# A helical minibinder against an LPS-assembly lipoprotein

The starting design is a 65-residue minibinder whose two helices lie along a helix of its target, an LPS-assembly lipoprotein from unclassified Hyphomicrobiales, and reach onto the neighbouring strands.

Target sequence: MWSFDRLCRGRFRPALASALALALSGCIHPMYGSNGVNTQLAQIEVTPIPDRVGHYLAEELKFETNGSGTDPAPRYRLNITTQESLGGLITNLHSLTSDAASLTVTANYSLVEIETGKEVTKGSLSSTASYDRSQQRFANVRAARDAEIRAATVLADQLRTRIGISLLNQK

Starting design: DLLEFMMETYRRMQRMMRRIMQKMREMMQSGGPSPADMRELREMMRQFMEMIRDFMELMMMSMAQ

Predicted complex (target, then binder):
Amino acid sequence: MWSFDRLCRGRFRPALASALALALSGCIHPMYGSNGVNTQLAQIEVTPIPDRVGHYLAEELKFETNGSGTDPAPRYRLNITTQESLGGLITNLHSLTSDAASLTVTANYSLVEIETGKEVTKGSLSSTASYDRSQQRFANVRAARDAEIRAATVLADQLRTRIGISLLNQK
Amino acid sequence: DLLEFMMETYRRMQRMMRRIMQKMREMMQSGGPSPADMRELREMMRQFMEMIRDFMELMMMSMAQ
Repeated sequence: MWSFDRLCRGRFRPALASALALALSGCIHPMYGSNGVNTQLAQIEVTPIPDRVGHYLAEELKFETNGSGTDPAPRYRLNITTQESLGGLITNLHSLTSDAASLTVTANYSLVEIETGKEVTKGSLSSTASYDRSQQRFANVRAARDAEIRAATVLADQLRTRIGISLLNQK
Repeated sequence: DLLEFMMETYRRMQRMMRRIMQKMREMMQSGGPSPADMRELREMMRQFMEMIRDFMELMMMSMAQ
């Protein structure tokens, strides 16, 4: 007799889809609040990340600041460190002869308001991408680079969402 | 604006869903999943669930205005 609670909770998924559809169709006069979250996101300065995968991540994060092409003065500084680990490589190279490798990128981040030095948020995100391995060493390097880009792309998407939510919850 | 940020978040979720679908399709074409492929898919599903949770939080903020 507990099925009604599951059905009620299951209804949130169709309601979620409906809300998304309405939001897409209703873009009329959205945006010019003085404290809009997208304006705040555009005010974030991403510090350089020295690693190769960190470079991919920083480039993805700099994309789509605003449509006007104007870079506003930074109000926030986003500090990111990245770490990359390769899983499955040793155990899978011989058991499957052309096995896939698993690459995990971890981004530790801290968002600080420049004028106050106050830490708005911090956290850690990770993304995993697999790639096929072959006997050709050059092909493996290219596949690993592609996996790094794919992982960085996912991390950038997650990071934008998490930081935006943190800015919305700020006070 | 919150509404535009919600739409952008929805697009990120769509991209993640497409990545998951593409990964599943690739695993079927390559003659079966490897342990690395299964790990990636599991992580992508976890990340997608977190994106849904984040989007639900945004919806709740929108309703509370």

On the binder's first helix, F5 nestles among target V37, L41, T161, G164 and L168, while R15 and R19 pair with target D157. On the second, A36 rests against the target strand at A100 to S102, E40 engages target S130 and R150, and E50 and D54 pair with target R162.

Every structure and binding outcome here is computed by a predictive model rather than measured. Each step makes swaps in the binder and is compared with the working design, the best so far.

## The first helix and the edges of the interface

What does F5Y/R46W do to the starting design?

Result: It is predicted to bind far worse, and no reliable pose emerges. Tyrosine may force a hydroxyl into the largely nonpolar site around F5, but the bulky tryptophan, replacing an arginine that grazes target S126, could also be responsible.

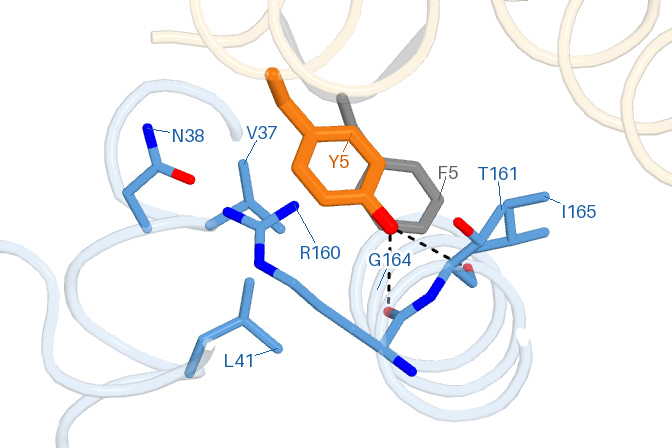
F5Y near target V37, L41, T161 and G164, with the old side chain gray, the new one orange and target residues blue. Each close-up shows one of several predicted models, with close polar atoms joined by dashes; the text goes by what most predictions agree on, which may be fewer bonds.

How does M7Q/A36K fare?

Result: The pair comes out behind in the prediction. Position 7 stays off the target. K36 leaves alanine's strand patch for a salt bridge with target D132, the binder shifts, and R15 and R19 lose target D157. The new charge pair apparently does not repay that disruption.

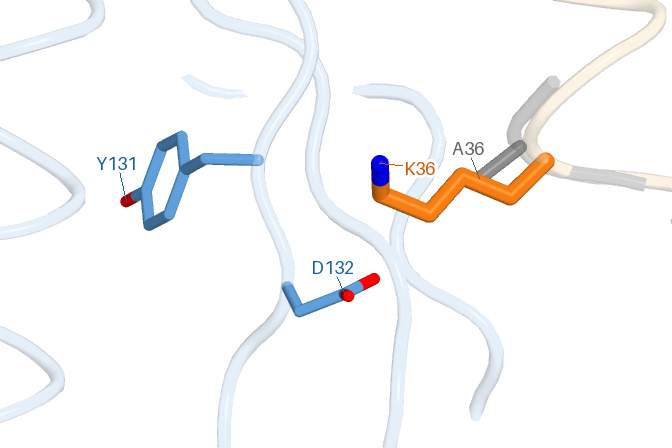
A36K beside target Y131 and D132, with the old binder laid onto the new pose.

What follows from E8Q/S62Y?

Result: This version is predicted to bind better and becomes the working design. Position 8 only brushes target N38 before and after, and position 62 has no lasting contact. The pose shifts, but the contacts do not explain the gain.

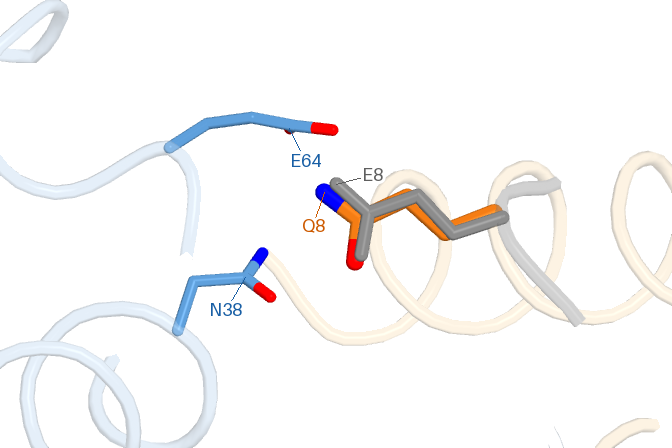
E8Q with target N38 and E64.

What happens with F5Q/R12L?

Result: It falls far behind in the prediction, with no dependable placement on the target. The swaps remove both the ring of F5 and the hydrogen bond from R12 to target T161, and either loss could unseat the first helix.

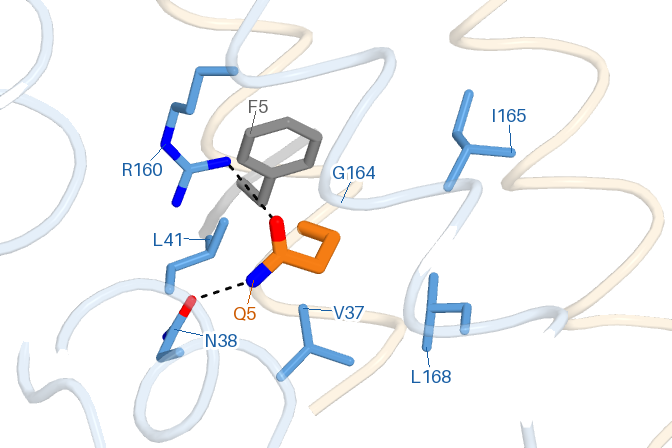
F5Q among target V37, L41, G164 and L168.

What about D1Y/E4Q, at the binder's N terminus?

Result: Predicted binding is far worse. D1 hydrogen-bonds to the target backbone from G36 to N38, whereas Y1 lies against target S34 and N35. Position 4 only skims target N38 either way, so the lost hydrogen bonds seem the likelier cause.

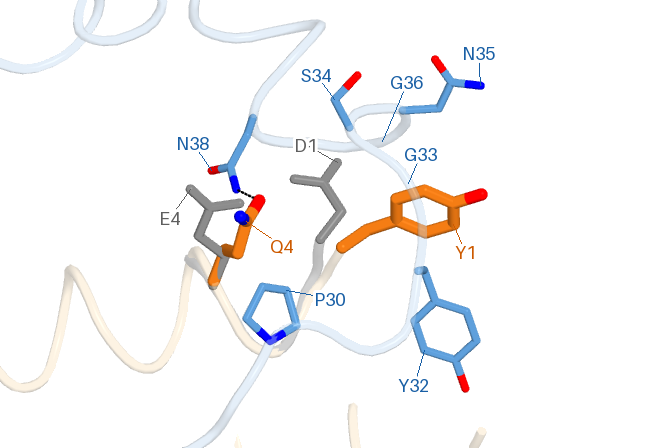
D1Y/E4Q near target S34, N35, G36 and N38, with the old binder laid onto the new pose.

## The target's strands and the helix beside them

How does E43S/F48Y compare?

Result: It comes out ahead in the prediction, and both swaps carry forward. S43 keeps glutamate's contact with target T128 and adds a hydrogen bond to its backbone, suggesting that a short polar side chain suits this strand. Position 48 stays off the target, though an effect within the binder is possible. Elsewhere, R15 gains a salt bridge with target E64.

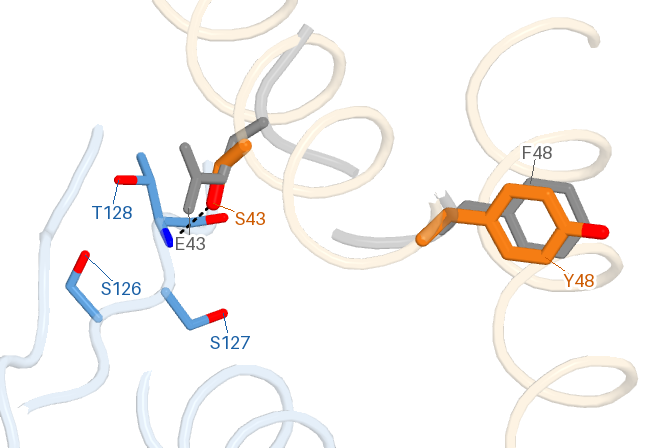
E43S/F48Y with target S126, S127 and T128.

What is the effect of R39I/E40D?

Result: The design is predicted to bind far worse. I39 trades a hydrogen bond with target S102 for contact with target I90 and S130. D40 still bonds to target S130 but loses the salt bridge to target R150, perhaps because aspartate is shorter. The pose also shifts, and F5 leaves target L41.

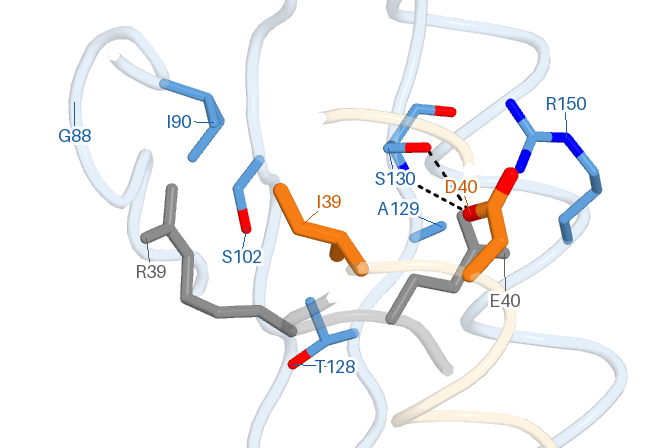
R39I/E40D near target I90, S102, S130 and R150.

Where does M16H/A36P/Q47N/M61I land?

Result: Ahead in the prediction, making it the new working design. N47 keeps hydrogen bonds to target Q158 and the target backbone at S126, while exchanging target S127 for V154. H16, P36 and I61 touch the same partners as their predecessors. The fit may be snugger, even though R19 loses target D157, but no single swap can take the credit.

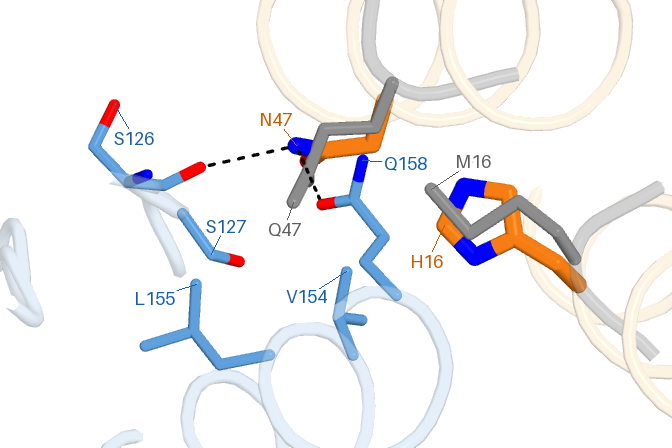
M16H/Q47N with target S126, S127, V154 and Q158.

What does R19Y/P36F/R39S/E40V bring?

Result: Predicted binding is worse. Y19 gains a hydrogen bond to target R150, and F36 spreads onto target G88 and I90. However, S39 loses target S102, and V40 cannot make glutamate's polar links to target S130 and R150. Those losses plausibly outweigh the added aromatic contact.

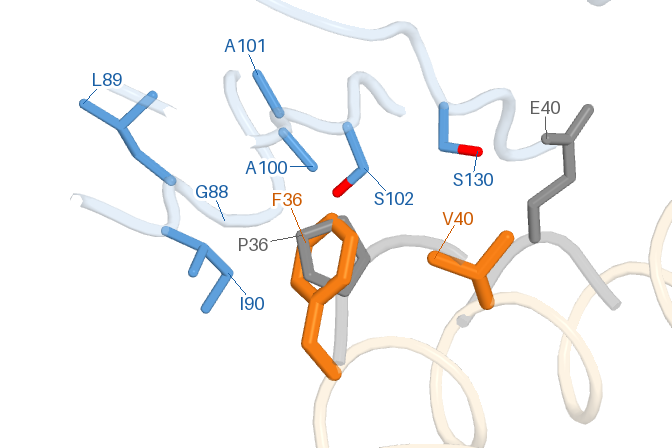
P36F/E40V near target G88, I90, S102 and S130.

How does the binder respond to R12A/P36A?

Result: The prediction is about level, so the working design stays. A12 gives up salt bridges to target E64 and D157, while A36 keeps target A100 and A101 but not S102. Neither the arginine nor the proline appears essential, perhaps in the arginine's case because R15 pairs with the same acids.

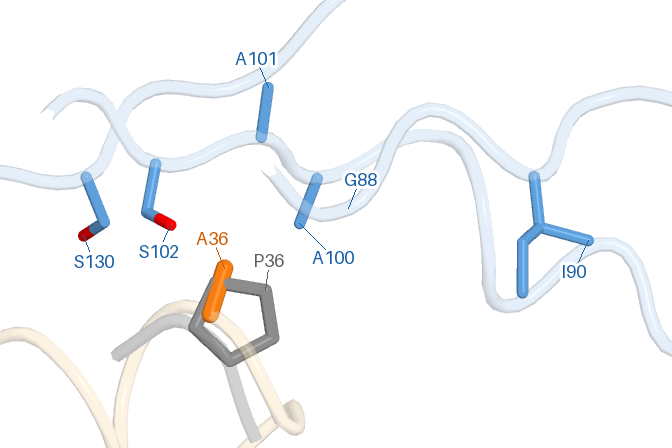
P36A beside target A100, A101 and S102.

## Along the target's C-terminal helix and across the strands

What comes of L2W/D54I?

Result: This step comes out far behind in the prediction. W2 touches target L168 as leucine does. I54 lies against target Q158, T161 and R162 but cannot pair with that arginine's charge. The binder shifts and P36 loses part of its strand patch. The missing salt bridge or tryptophan's bulk could be the cause.

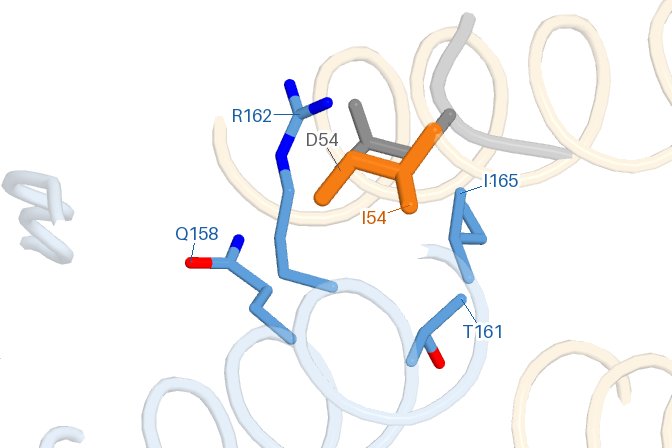
D54I with target Q158, T161 and R162, the old binder laid onto the new pose.

And E40Y/R53E?

Result: Predicted binding is about the same, and the swaps are not kept. Y40 still covers target T128 to S130 and reaches target R150 through a hydrogen bond, which may explain why it is tolerated where the shorter aspartate and valine seem not to be. E53 removes a positive charge near target R162, with no evident net benefit.

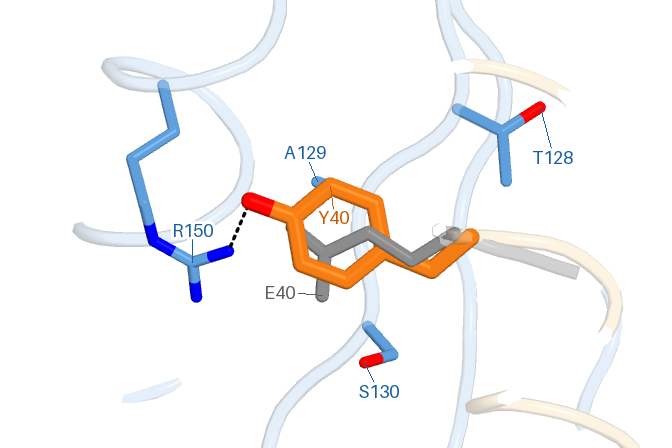
E40Y against target T128, A129, S130 and R150.

How does P36A/E57K turn out?

Result: It roughly ties in the prediction and is set aside. A36 again keeps most of its patch. K57 loses glutamate's hydrogen bond to target N169 and only grazes target I165, so these peripheral contacts seem to contribute little.

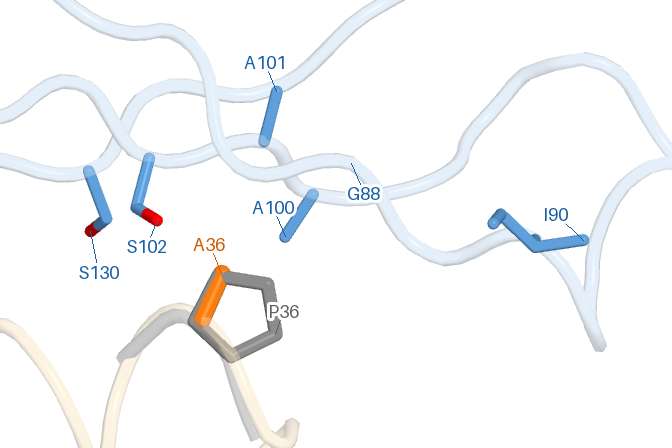
P36A near target A100, A101 and S102.

What does R15Y/L58Q change?

Result: The variant is predicted to bind far worse. Y15 leaves the target, forfeiting salt bridges to target E64 and D157. Q58 touches target R162 and places a polar amide by the nonpolar target I165, and the pose shifts. Either swap could account for the drop.

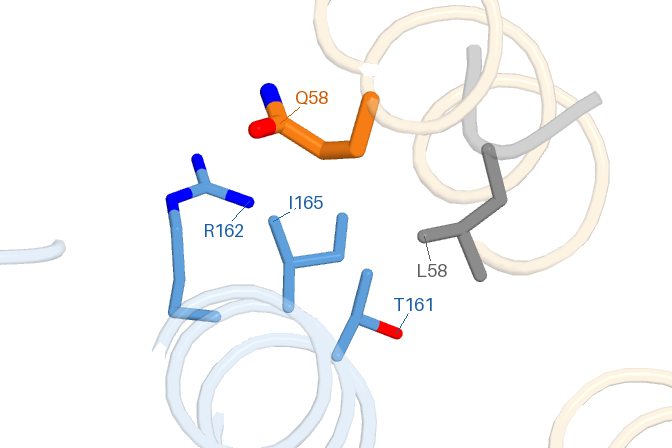
L58Q beside target T161, R162 and I165, with the old binder laid onto the new pose.

Where does R12A/M28R/D37S/E50Q stand?

Result: About even in the prediction, leaving the working design unchanged. A12 again sheds its salt bridges, S37 and Q50 lose hydrogen bonds to target S130 and Q158 respectively, and position 28 stays clear of the target. These polar links look dispensable, possibly because water replaces them easily.

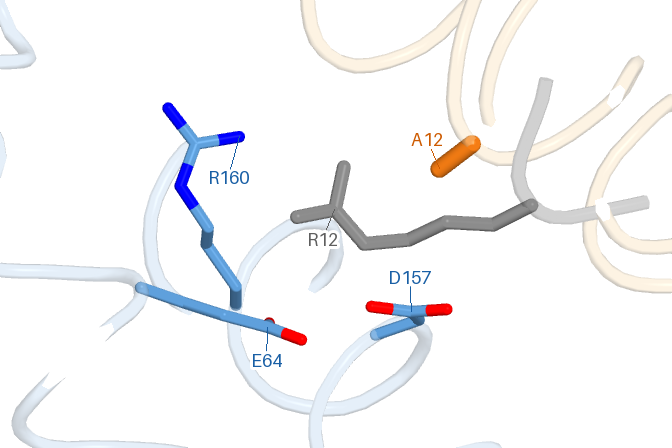
R12A with target E64, D157 and R160.

## The nonpolar patch and the far end of the strands

What happens under F5Q/H16M/P36L/R46Y?

Result: The combination lands far behind in the prediction. Q5 hydrogen-bonds to target N38 but loses the ring's contacts with target L41, R160, T161 and G164. M16 keeps target V154, L36 adds target G88, and Y46 drops a hydrogen bond to target S126. Losing F5 is a likely cause, given the earlier steps at that position, though it is not isolated.

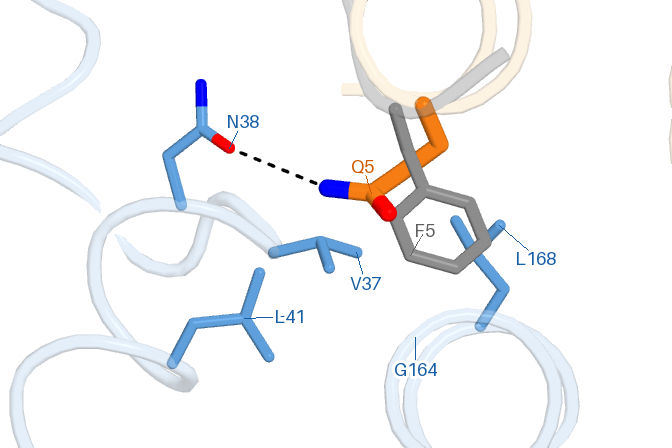
F5Q near target V37, N38, L41 and L168, with the old binder laid onto the new pose.

How does E57N/L58F do?

Result: It is predicted to bind far worse. N57 leaves the target, while F58 extends from target I165 to L168. Meanwhile L2 loses target L168, and F5 moves off target L41 and R160. Since position 57 tolerates lysine, the larger ring at 58 is the stronger suspect, perhaps crowding the first helix.

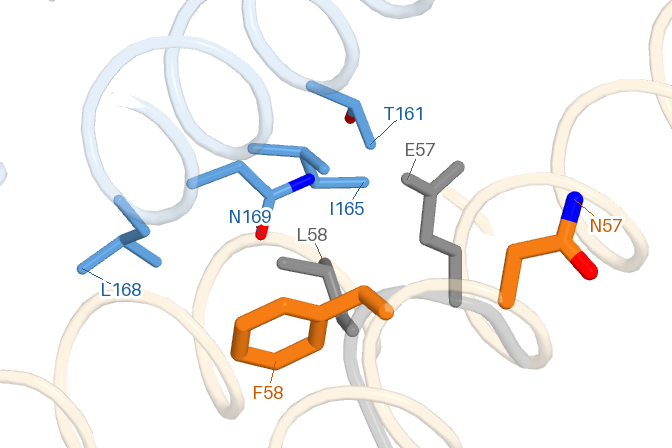
E57N/L58F with target I165, L168 and N169.

What does D1Y/E40Y yield?

Result: This pair comes out behind in the prediction. Y1 trades aspartate's now faint contact with target V37 and N38 for target M31, N35 and G36. Y40 again reaches target R150. Its earlier tolerance points toward Y1 as the cost, although the contacts do not show why.

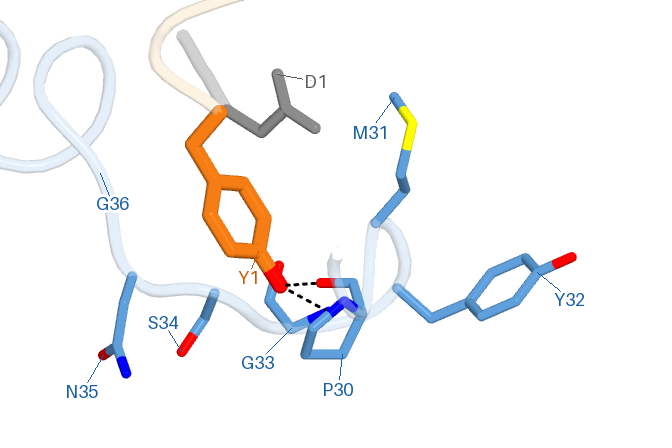
D1Y near target M31, N35 and G36.

What is the outcome of D37S/R39K?

Result: Predicted binding hardly changes, and the working design stays. S37 loses the hydrogen bond to target S130, and K39 exchanges one with target S102 for contact with target T128. This suggests that the earlier setbacks involving position 39 owe more to accompanying swaps, such as those at position 40.

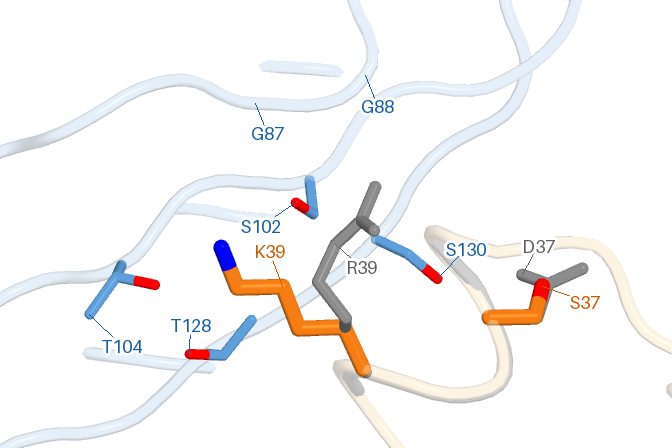
D37S/R39K with target S102, T128 and S130.

## The whole interface

The best design carries E8Q/M16H/A36P/E43S/Q47N/F48Y/M61I/S62Y. It is predicted to bind far better than the start, with a confidently modelled interface.

Final design: DLLEFMMQTYRRMQRHMRRIMQKMREMMQSGGPSPPDMRELRSMMRNYMEMIRDFMELMMIYMAQ

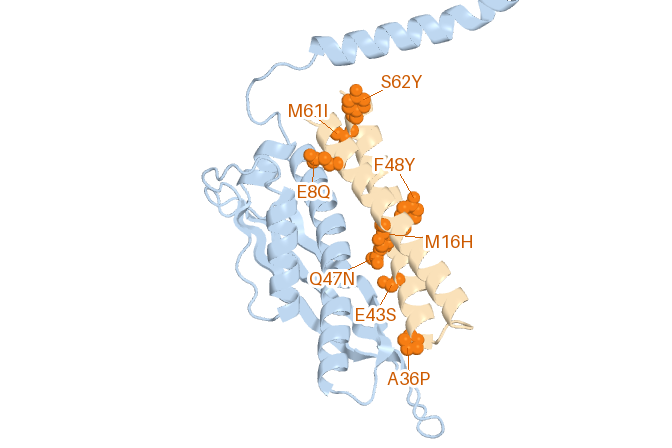
The final complex, with the target pale blue, the binder pale orange and side chains that differ from the start as orange spheres.

Because swaps always come in groups, the preferences of single positions are inferences. At the nonpolar patch, the predictions favor phenylalanine at binder position 5, against target V37, L41 and G164, and leucine at 58, against target I165. Along the target helix, they favor keeping complementary charges: R15 facing target E64 and D157, and D54 facing target R162.

On the strands, they favor a small residue at 36, alanine or proline, and a side chain at 40 that can reach and bond with target R150, as glutamate and tyrosine do. Short polar residues at 43 and 47 that bond to the target backbone accompany predicted gains. Positions 12, 37, 50 and 57 appear more forgiving.

The predictions argue against added polarity at 5, tyrosine at 1, large side chains at 36, a polar or aromatic residue at 58, and giving up the charges at 15 and 54.